# Mutating a minibinder against an EF-hand domain pair

The target is an EF-hand domain pair from Hexamita inflata.

Target sequence: MQQQHILEMFNQLQQNDKVTQQQFIELLNQFLGLNVNQLILQNVCKLIKADQLIDYSQFDKLLYIFSSYNNDQKLAYFYALDNKTLLIGKTELFLIMEHIKIHLSQAALFKLFEMFSVDGALSPSSFLLLYDYVLKMASMK

Starting binder sequence: NEEDKQVIKIIKKILKALTAFIKAIEEEKDLEKKENKAEDPIDLMFFLRELLKENGKKDEEYKDFMKLFDKLEKRLQKAIEKINEEIKKQ

Co-folded model of the target and the binder:
């Protein structure tokens, strides 16, 4: 039922199996009562390797991200890469750090990942804690 | 609270990892590899400094953490100075 509703929304908007980012923003803001601006959407799209024209798979993923992220762009990055498991690995953490242009040595980043993870994965709360201290550290460099 | 306990546990792990990274630099014989390894503990030291700055008055254990941090910082600085001296000899 939820998946069929998402497909129906996509099909109402699509041309040639694509939806524009502008159409997606209008859907989020008017239908879901969210307040997502174009800059945030573009930034998240870059991380998931989506362009201006969004296919159904990307549309579904972006709905998951923006319905879950609670106006916290840090959580948008987490949900972009968690594959709906609520867990990310060290590869996903590395991709997020590259995306935000924070340049830690890989050995240091992976040690920090190990220290904040449980069973080789970061939860949203552990990710936020690690991310906040990484940002503070980067501002001091 | 539980977050404060988690932060203390993390600090202990970072101090242990810093010790291991600095030891690896000291034991490395290849000057190029030695220089490359020096980057690893620097990032961990910056991260740990932020943890200690934010939380440093929450528990008496932080006095011991600060002491060990200072020792590791001096040890790392000494290792970097030796690398620079060896580069000058080339």

All structures and binding outcomes here are predictions from modelled interfaces, not measurements.

## Round 1

The binder gets valine in place of Ile14 and glutamine in place of Leu51. The original residues touch target Met115 and Tyr133, respectively. If both mutations are applied, predicted binding drops sharply. The model finds no reliable pose, and both are discarded. Each removes hydrophobic surface, but their effects cannot be separated.

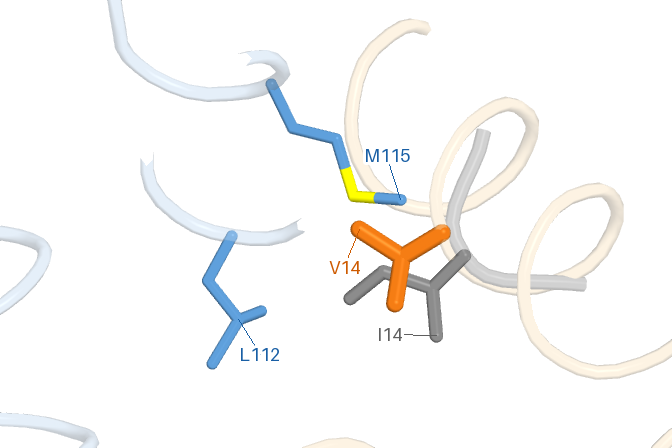
Valine (orange) in place of binder Ile14 (gray), overlaid on the earlier pose near target Leu112 and Met115 (blue). These views use one predicted model apiece and draw its polar contacts as dashes; the discussion ignores those that don't recur across predictions.

## Round 2

The mutation is glutamate in place of binder Leu51, which rests against target Tyr133. The model says this greatly weakens the interface. No dependable pose emerges, perhaps because a carboxylate is costly to shield from water against an aromatic ring. Leu51 stays.

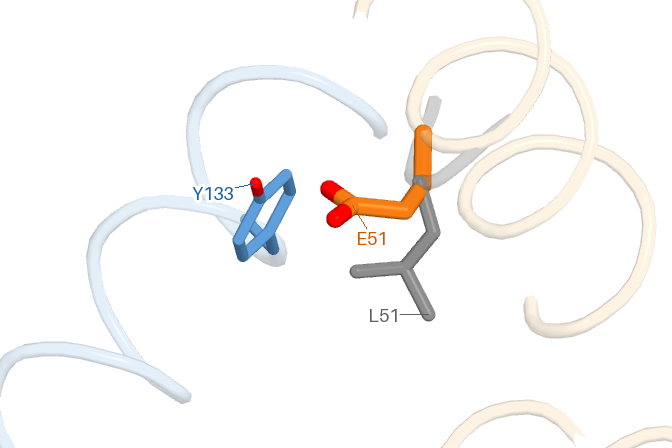
Glutamate in place of binder Leu51, overlaid on the earlier pose beside target Tyr133.

## Round 3

Leucine goes in place of binder Glu54, which lies against target Tyr133 and forms a salt bridge with target Lys136. Predicted binding with leucine worsens greatly. The binder's placement becomes uncertain, plausibly because leucine cannot supply the charge pairing. Glu54 stays.

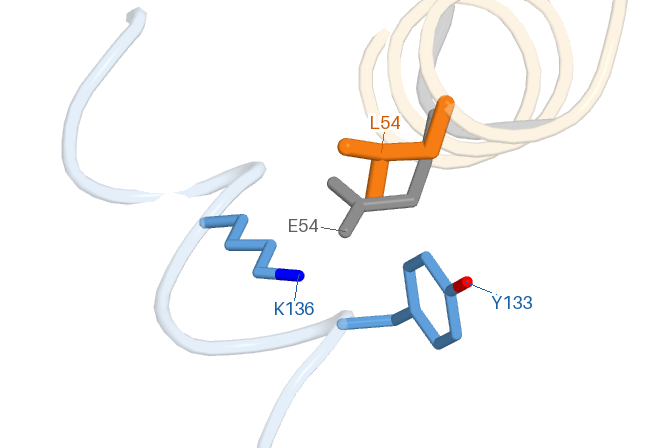
Leucine in place of binder Glu54, overlaid on the earlier pose near target Tyr133 and Lys136.

## Round 4

This round puts histidine in place of binder Ile10, which contacts target Phe116. The variant is predicted to engage the target far less strongly than the best design so far. It has no convincing pose and is dropped. A polar, flat imidazole may fit this hydrophobic spot less well than isoleucine.

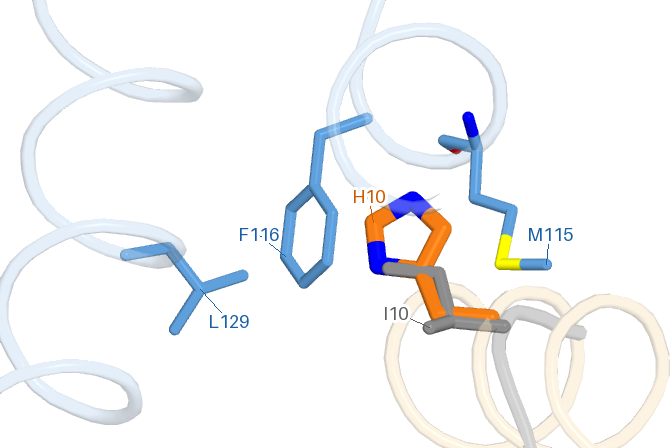
Histidine in place of binder Ile10, overlaid on the earlier pose near target Met115, Phe116 and Leu129.

## Round 5

Phenylalanine goes in place of binder Asp43. On the target, the aspartate touches Leu104, hydrogen-bonds to the Ser105 backbone and forms a salt bridge with Lys141. In predicted binding, the variant is far inferior to the best design so far. The model cannot place it reliably, probably because a phenyl ring makes neither polar interaction. Asp43 stays.

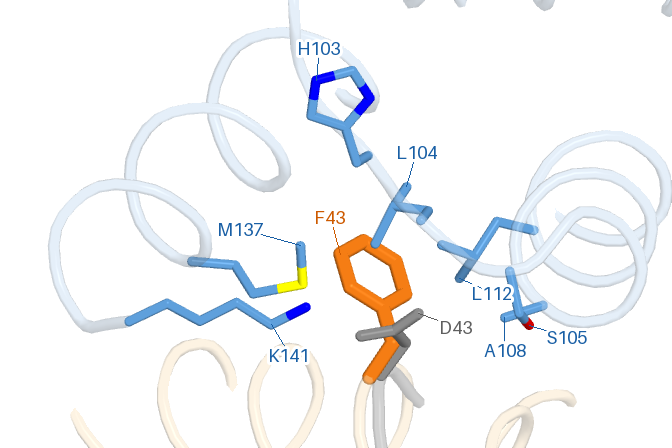
Phenylalanine in place of binder Asp43, overlaid on the earlier pose near target Leu104, Ser105 and Lys141.

## Round 6

Next is tyrosine in place of binder Phe47, which sits among target Leu112, Phe116, Leu130, Tyr133, Val134 and Met137. The mutation is expected to impair binding severely. No trustworthy pose remains. Tyrosine adds only a hydroxyl, so this hydrophobic pocket likely lacks room or a hydrogen-bond partner for it. Phe47 stays.

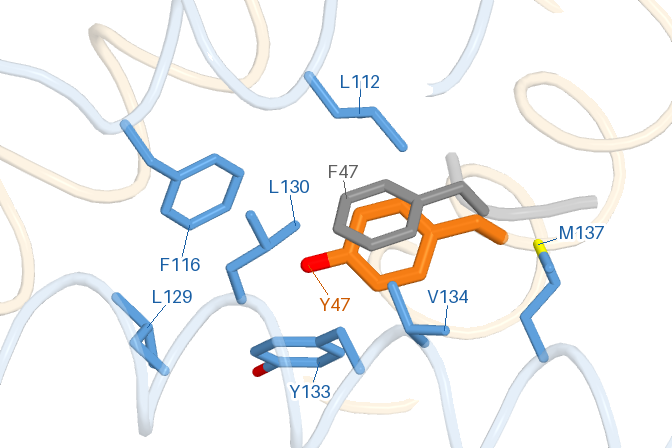
Tyrosine in place of binder Phe47, overlaid on the earlier pose among target Leu112, Phe116, Leu130, Tyr133, Val134 and Met137.

## Round 7

Arginine goes in place of binder Glu50, which touches target Lys136 and Met137. If this mutation is applied, computed binding falls steeply. The pose is uncertain, but a long, positive side chain may crowd the site and repel target Lys136. Arginine is discarded.

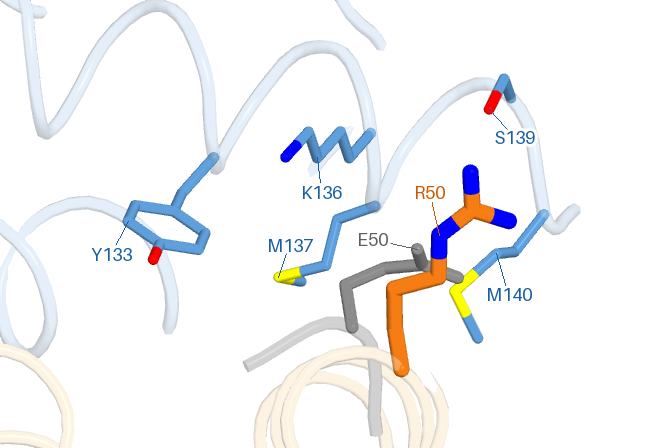
Arginine in place of binder Glu50, near target Tyr133, Lys136, Met137 and Met140.

## Round 8

The mutation is glutamate in place of binder Leu44, which nestles against target Ala108 and Leu112. The model says it weakens the interface substantially. No clear binding mode appears, presumably because these nonpolar neighbours cannot compensate for burying a charge. Leu44 stays.

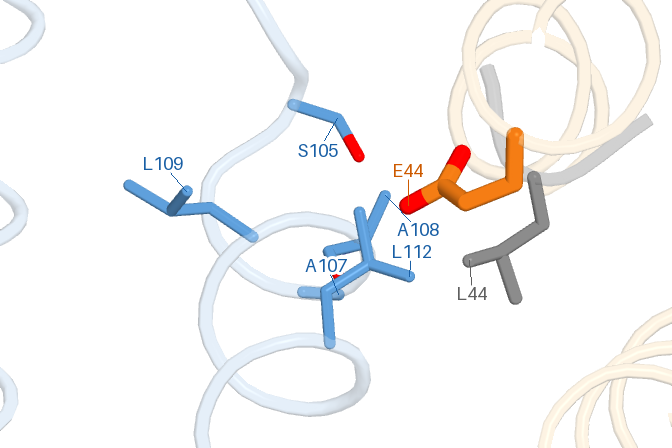
Glutamate in place of binder Leu44, overlaid on the earlier pose near target Ala108 and Leu112.

## Round 9

Serine goes in place of binder Leu51, the neighbour of target Tyr133. Modelled binding with serine worsens sharply. The variant lacks a reliable pose and is dropped. Serine is uncharged, so together with round 2 this suggests that losing hydrophobic cover over the ring is harmful in itself.

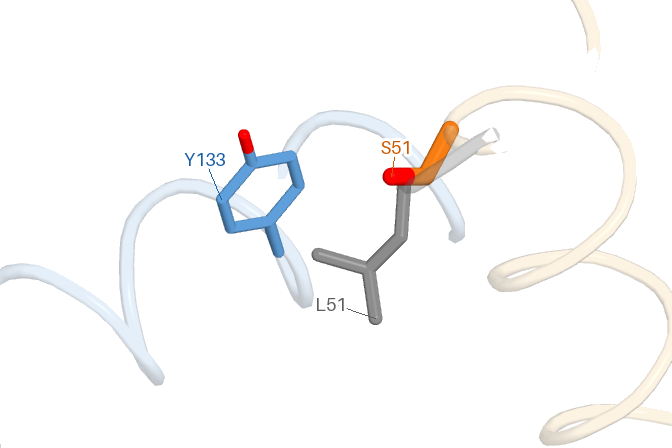
Serine in place of binder Leu51, overlaid on the earlier pose beside target Tyr133.

## Round 10

This round puts histidine in place of binder Leu44, which contacts target Ala108 and Leu112. The variant is computed to engage the target much less strongly than the best design so far. Its placement is unresolved. As with glutamate, a polar group seems ill suited to this nonpolar patch, and Leu44 stays.

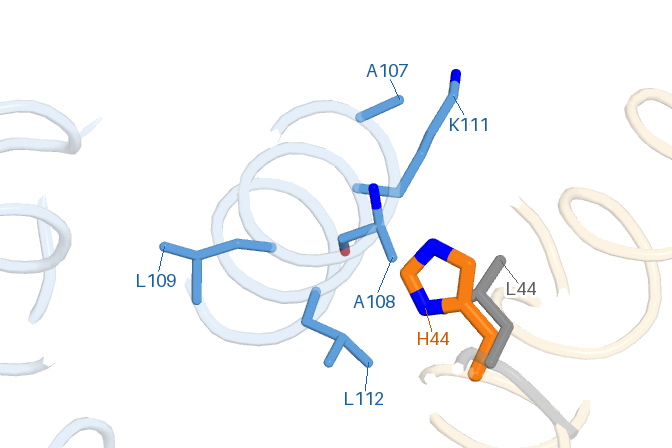
Histidine in place of binder Leu44, overlaid on the earlier pose near target Ala108, Lys111 and Leu112.

## Round 11

Serine goes in place of binder Asp40, which touches target Ala107. In terms of predicted binding, this makes the binder far inferior to the best design so far. Serine still touches target Ala107 and adds Ala108, so the contacts do not explain the loss. Asp40 stays.

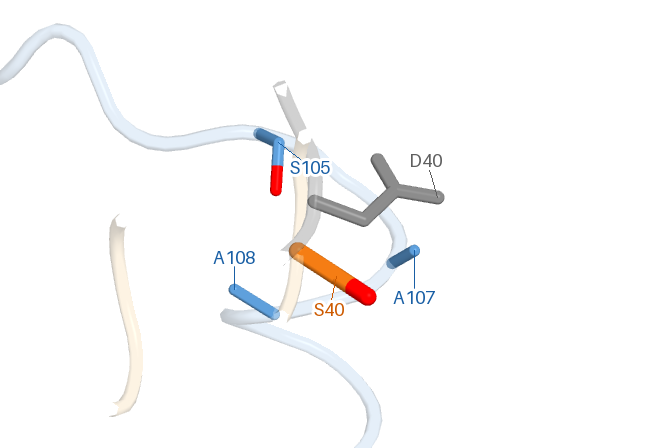
Serine in place of binder Asp40, near target Ser105, Ala107 and Ala108.

## Round 12

The binder gets leucine in place of Ile14, which contacts target Met115, and phenylalanine in place of Glu39, which only grazes target Ser105. The pair is expected to impair binding heavily. The binder adopts a different pose, with Leu14 against target Met115 and Phe116 and Phe39 lacking a consistent partner. This round alone cannot assign blame, and the pair is discarded.

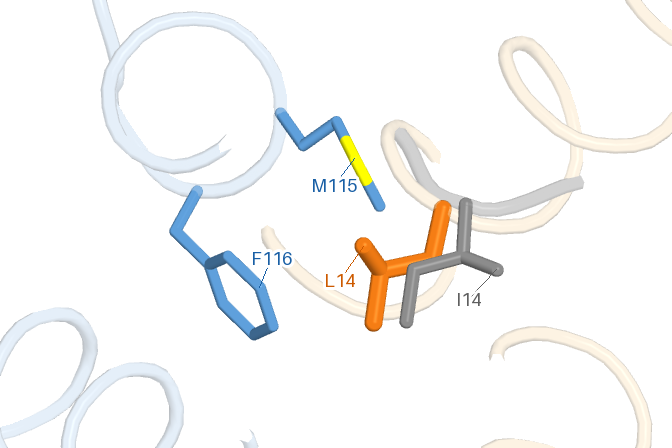
Leucine in place of binder Ile14 near target Met115 and Phe116, with the old binder overlaid on the new pose.

## Round 13

Tryptophan goes in place of binder Glu50, which lies against target Lys136 and Met137. If it is introduced, predicted binding goes down sharply. Trp50 touches target Met140 instead, and other contacts shift. Binder Leu44 and Phe47 lose target Leu112, and binder Phe46 loses target Met137. Meanwhile, binder Ile10 gains target Tyr133, binder Phe47 gains target Met140, and binder Asp43 gains a hydrogen bond to target Ser105. The bulky ring seems to disturb the central packing, and it is dropped.

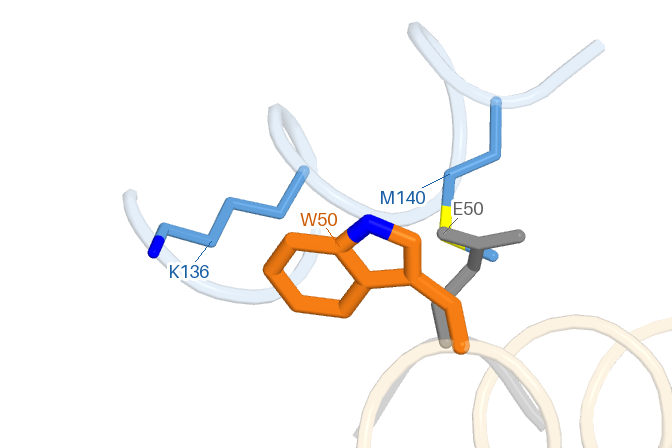
Tryptophan in place of binder Glu50 near target Lys136 and Met140, with the old binder overlaid on the new pose.

## Round 14

Isoleucine goes in place of binder Glu54, which contacts target Tyr133 and pairs with target Lys136. The model says this greatly weakens the interface. As with leucine, no dependable pose emerges, suggesting that hydrophobic contact cannot replace the salt bridge. Glu54 stays.

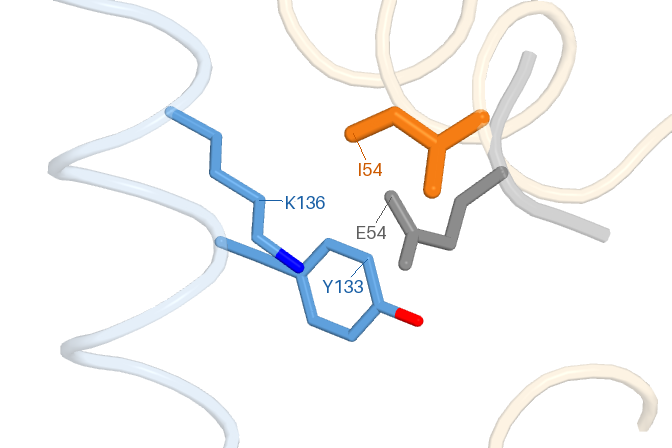
Isoleucine in place of binder Glu54, near target Tyr133 and Lys136.

## Round 15

The only mutation is leucine in place of binder Ile14, which touches target Met115. Predicted binding with leucine improves, and this becomes the best design so far. Leu14 keeps the same partner, so moving the side chain's branch outward may simply refine the fit. The loss in round 12 therefore probably depends on binder Phe39.

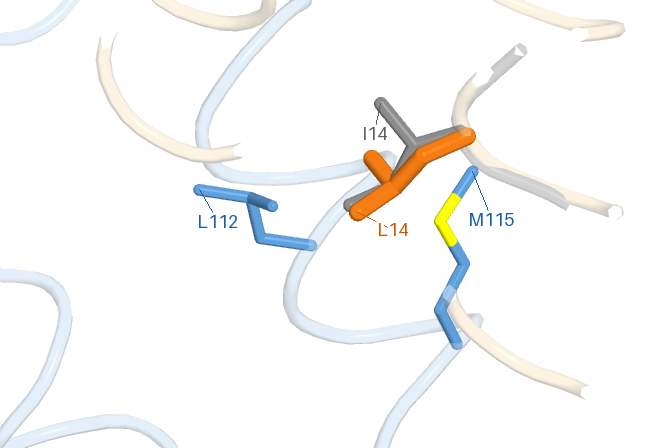
Leucine in place of binder Ile14, near target Leu112 and Met115.

## Round 16

With Leu14 carried forward, lysine goes in place of binder Phe21, which now rests on target Ala107 and Lys111. The variant is predicted to engage the target far less strongly than the best design so far. The pose changes, and Lys21 finds no lasting contact. Lost ring packing and repulsion from target Lys111 may both contribute. Phe21 stays.

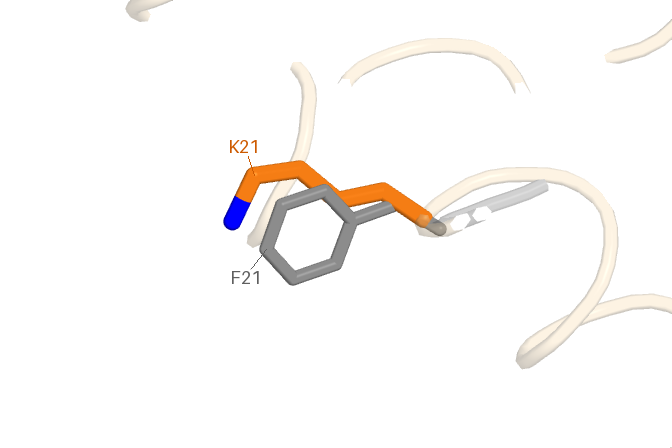
Lysine in place of binder Phe21, with the old binder overlaid on the new pose and no target residue near enough to draw.

## Round 17

Alanine goes in place of binder Glu50, which contacts target Lys136 and Met137. In modelled binding, the variant is superior to the best design so far and replaces it. Ala50 keeps both contacts. Binder Arg49 and Lys53 now reach target Met140 and binder Glu3 touches target Leu129, while binder Glu39 loses target Ser105. Given the arginine and tryptophan results, a small side chain here likely lets the helix settle closer.

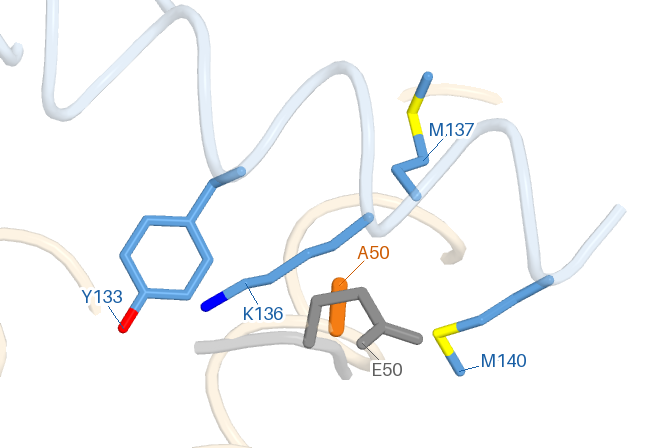
Alanine in place of binder Glu50, near target Tyr133, Lys136, Met137 and Met140.

## Round 18

The binder, carrying Leu14 and Ala50, gets arginine in place of Gln6 and isoleucine in place of Leu51. Gln6 only brushes target Ser126 and Leu129, while Leu51 lies against target Tyr133. The pair is expected to improve binding, and both mutations are kept.

Binder Arg6 hydrogen-bonds to target Ser126 and the backbone of target Phe116. Binder Ile51 maintains hydrophobic contact with target Tyr133. Elsewhere, binder Ile10 gains target Met115 and binder Glu3 loses target Leu129. Arginine's reach and hydrogen-bond donors offer a plausible explanation, but neither mutation is tested alone.

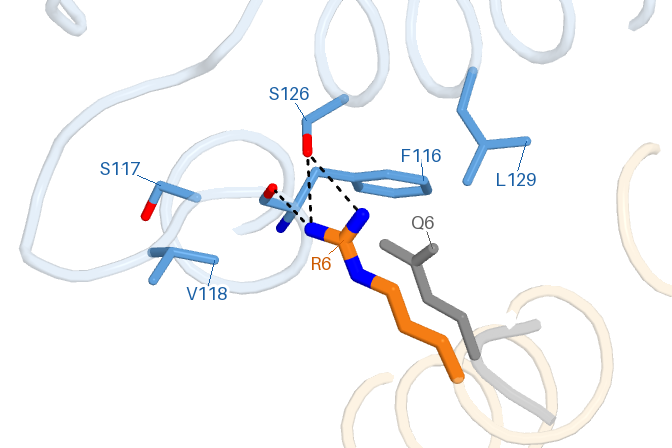
Arginine in place of binder Gln6, near target Phe116, Ser126 and Leu129.

## Round 19

Tyrosine goes in place of binder Phe46, which touches target Met137 and Lys141. If this mutation is applied, predicted binding stays about flat. Tyr46 keeps both contacts, and its hydroxyl may reach solvent more easily than one at position 47. With no clear gain, Phe46 stays.

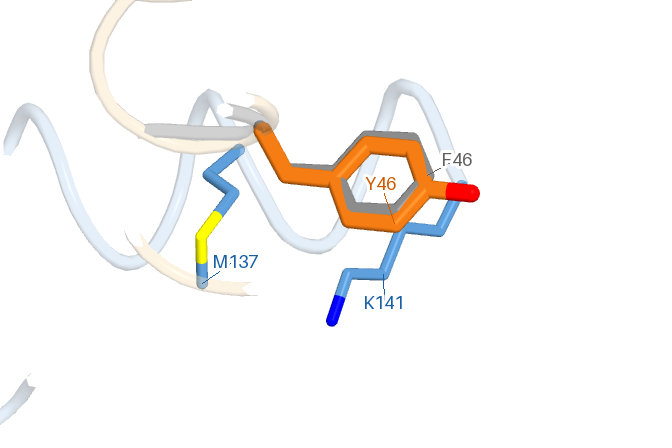
Tyrosine in place of binder Phe46, near target Met137 and Lys141.

## The final design and what the target wants

The best design overall carries Arg6, Leu14, Ala50 and Ile51, and is predicted to bind far better than the start, with a confidently modelled interface.

Final binder sequence: NEEDKRVIKIIKKLLKALTAFIKAIEEEKDLEKKENKAEDPIDLMFFLRAILKENGKKDEEYKDFMKLFDKLEKRLQKAIEKINEEIKKQ

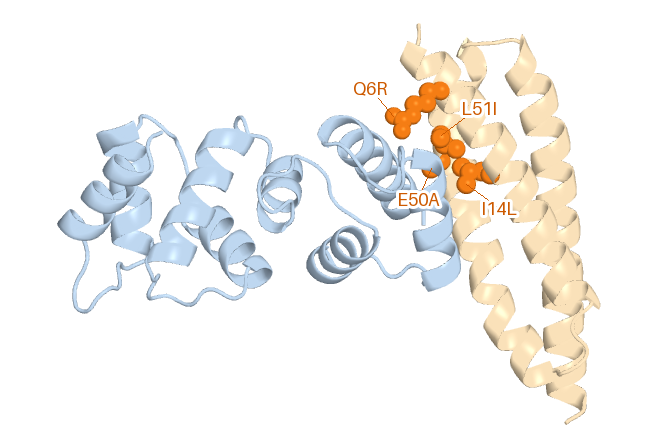
The final complex, with the target pale blue, the binder pale orange and side chains that differ from the start as orange spheres.

The predictions favor a hydrophobic centre on the binder's second helix. Phe47 fills the pocket lined by target Leu112, Phe116, Leu130, Tyr133, Val134 and Met137. Aliphatic side chains flank it, with binder Leu44 against target Leu112 and binder Ile51 against target Tyr133. Binder position 50 does best with small alanine, while position 46 accepts phenylalanine or tyrosine.

On the first helix, they favor nonpolar side chains at binder positions 10, 14 and 21: isoleucine against target Met115 and Phe116, leucine against target Leu112 and Met115, and phenylalanine against target Ala107 and Lys111.

Around this centre, they favor matched polar groups. In the final model, binder Asp40 and Asp43 hydrogen-bond to target Ser105, binder Glu54 pairs with target Lys136, and binder Arg6, tested only alongside Ile51, links target Ser126 and the Phe116 backbone.

On the binder, the predictions argue against polar or charged replacements at 10, 21, 44 and 51, a hydroxyl at 47, bulky residues at 50, giving up the acidic side chains at 40, 43 and 54, and probably phenylalanine at 39.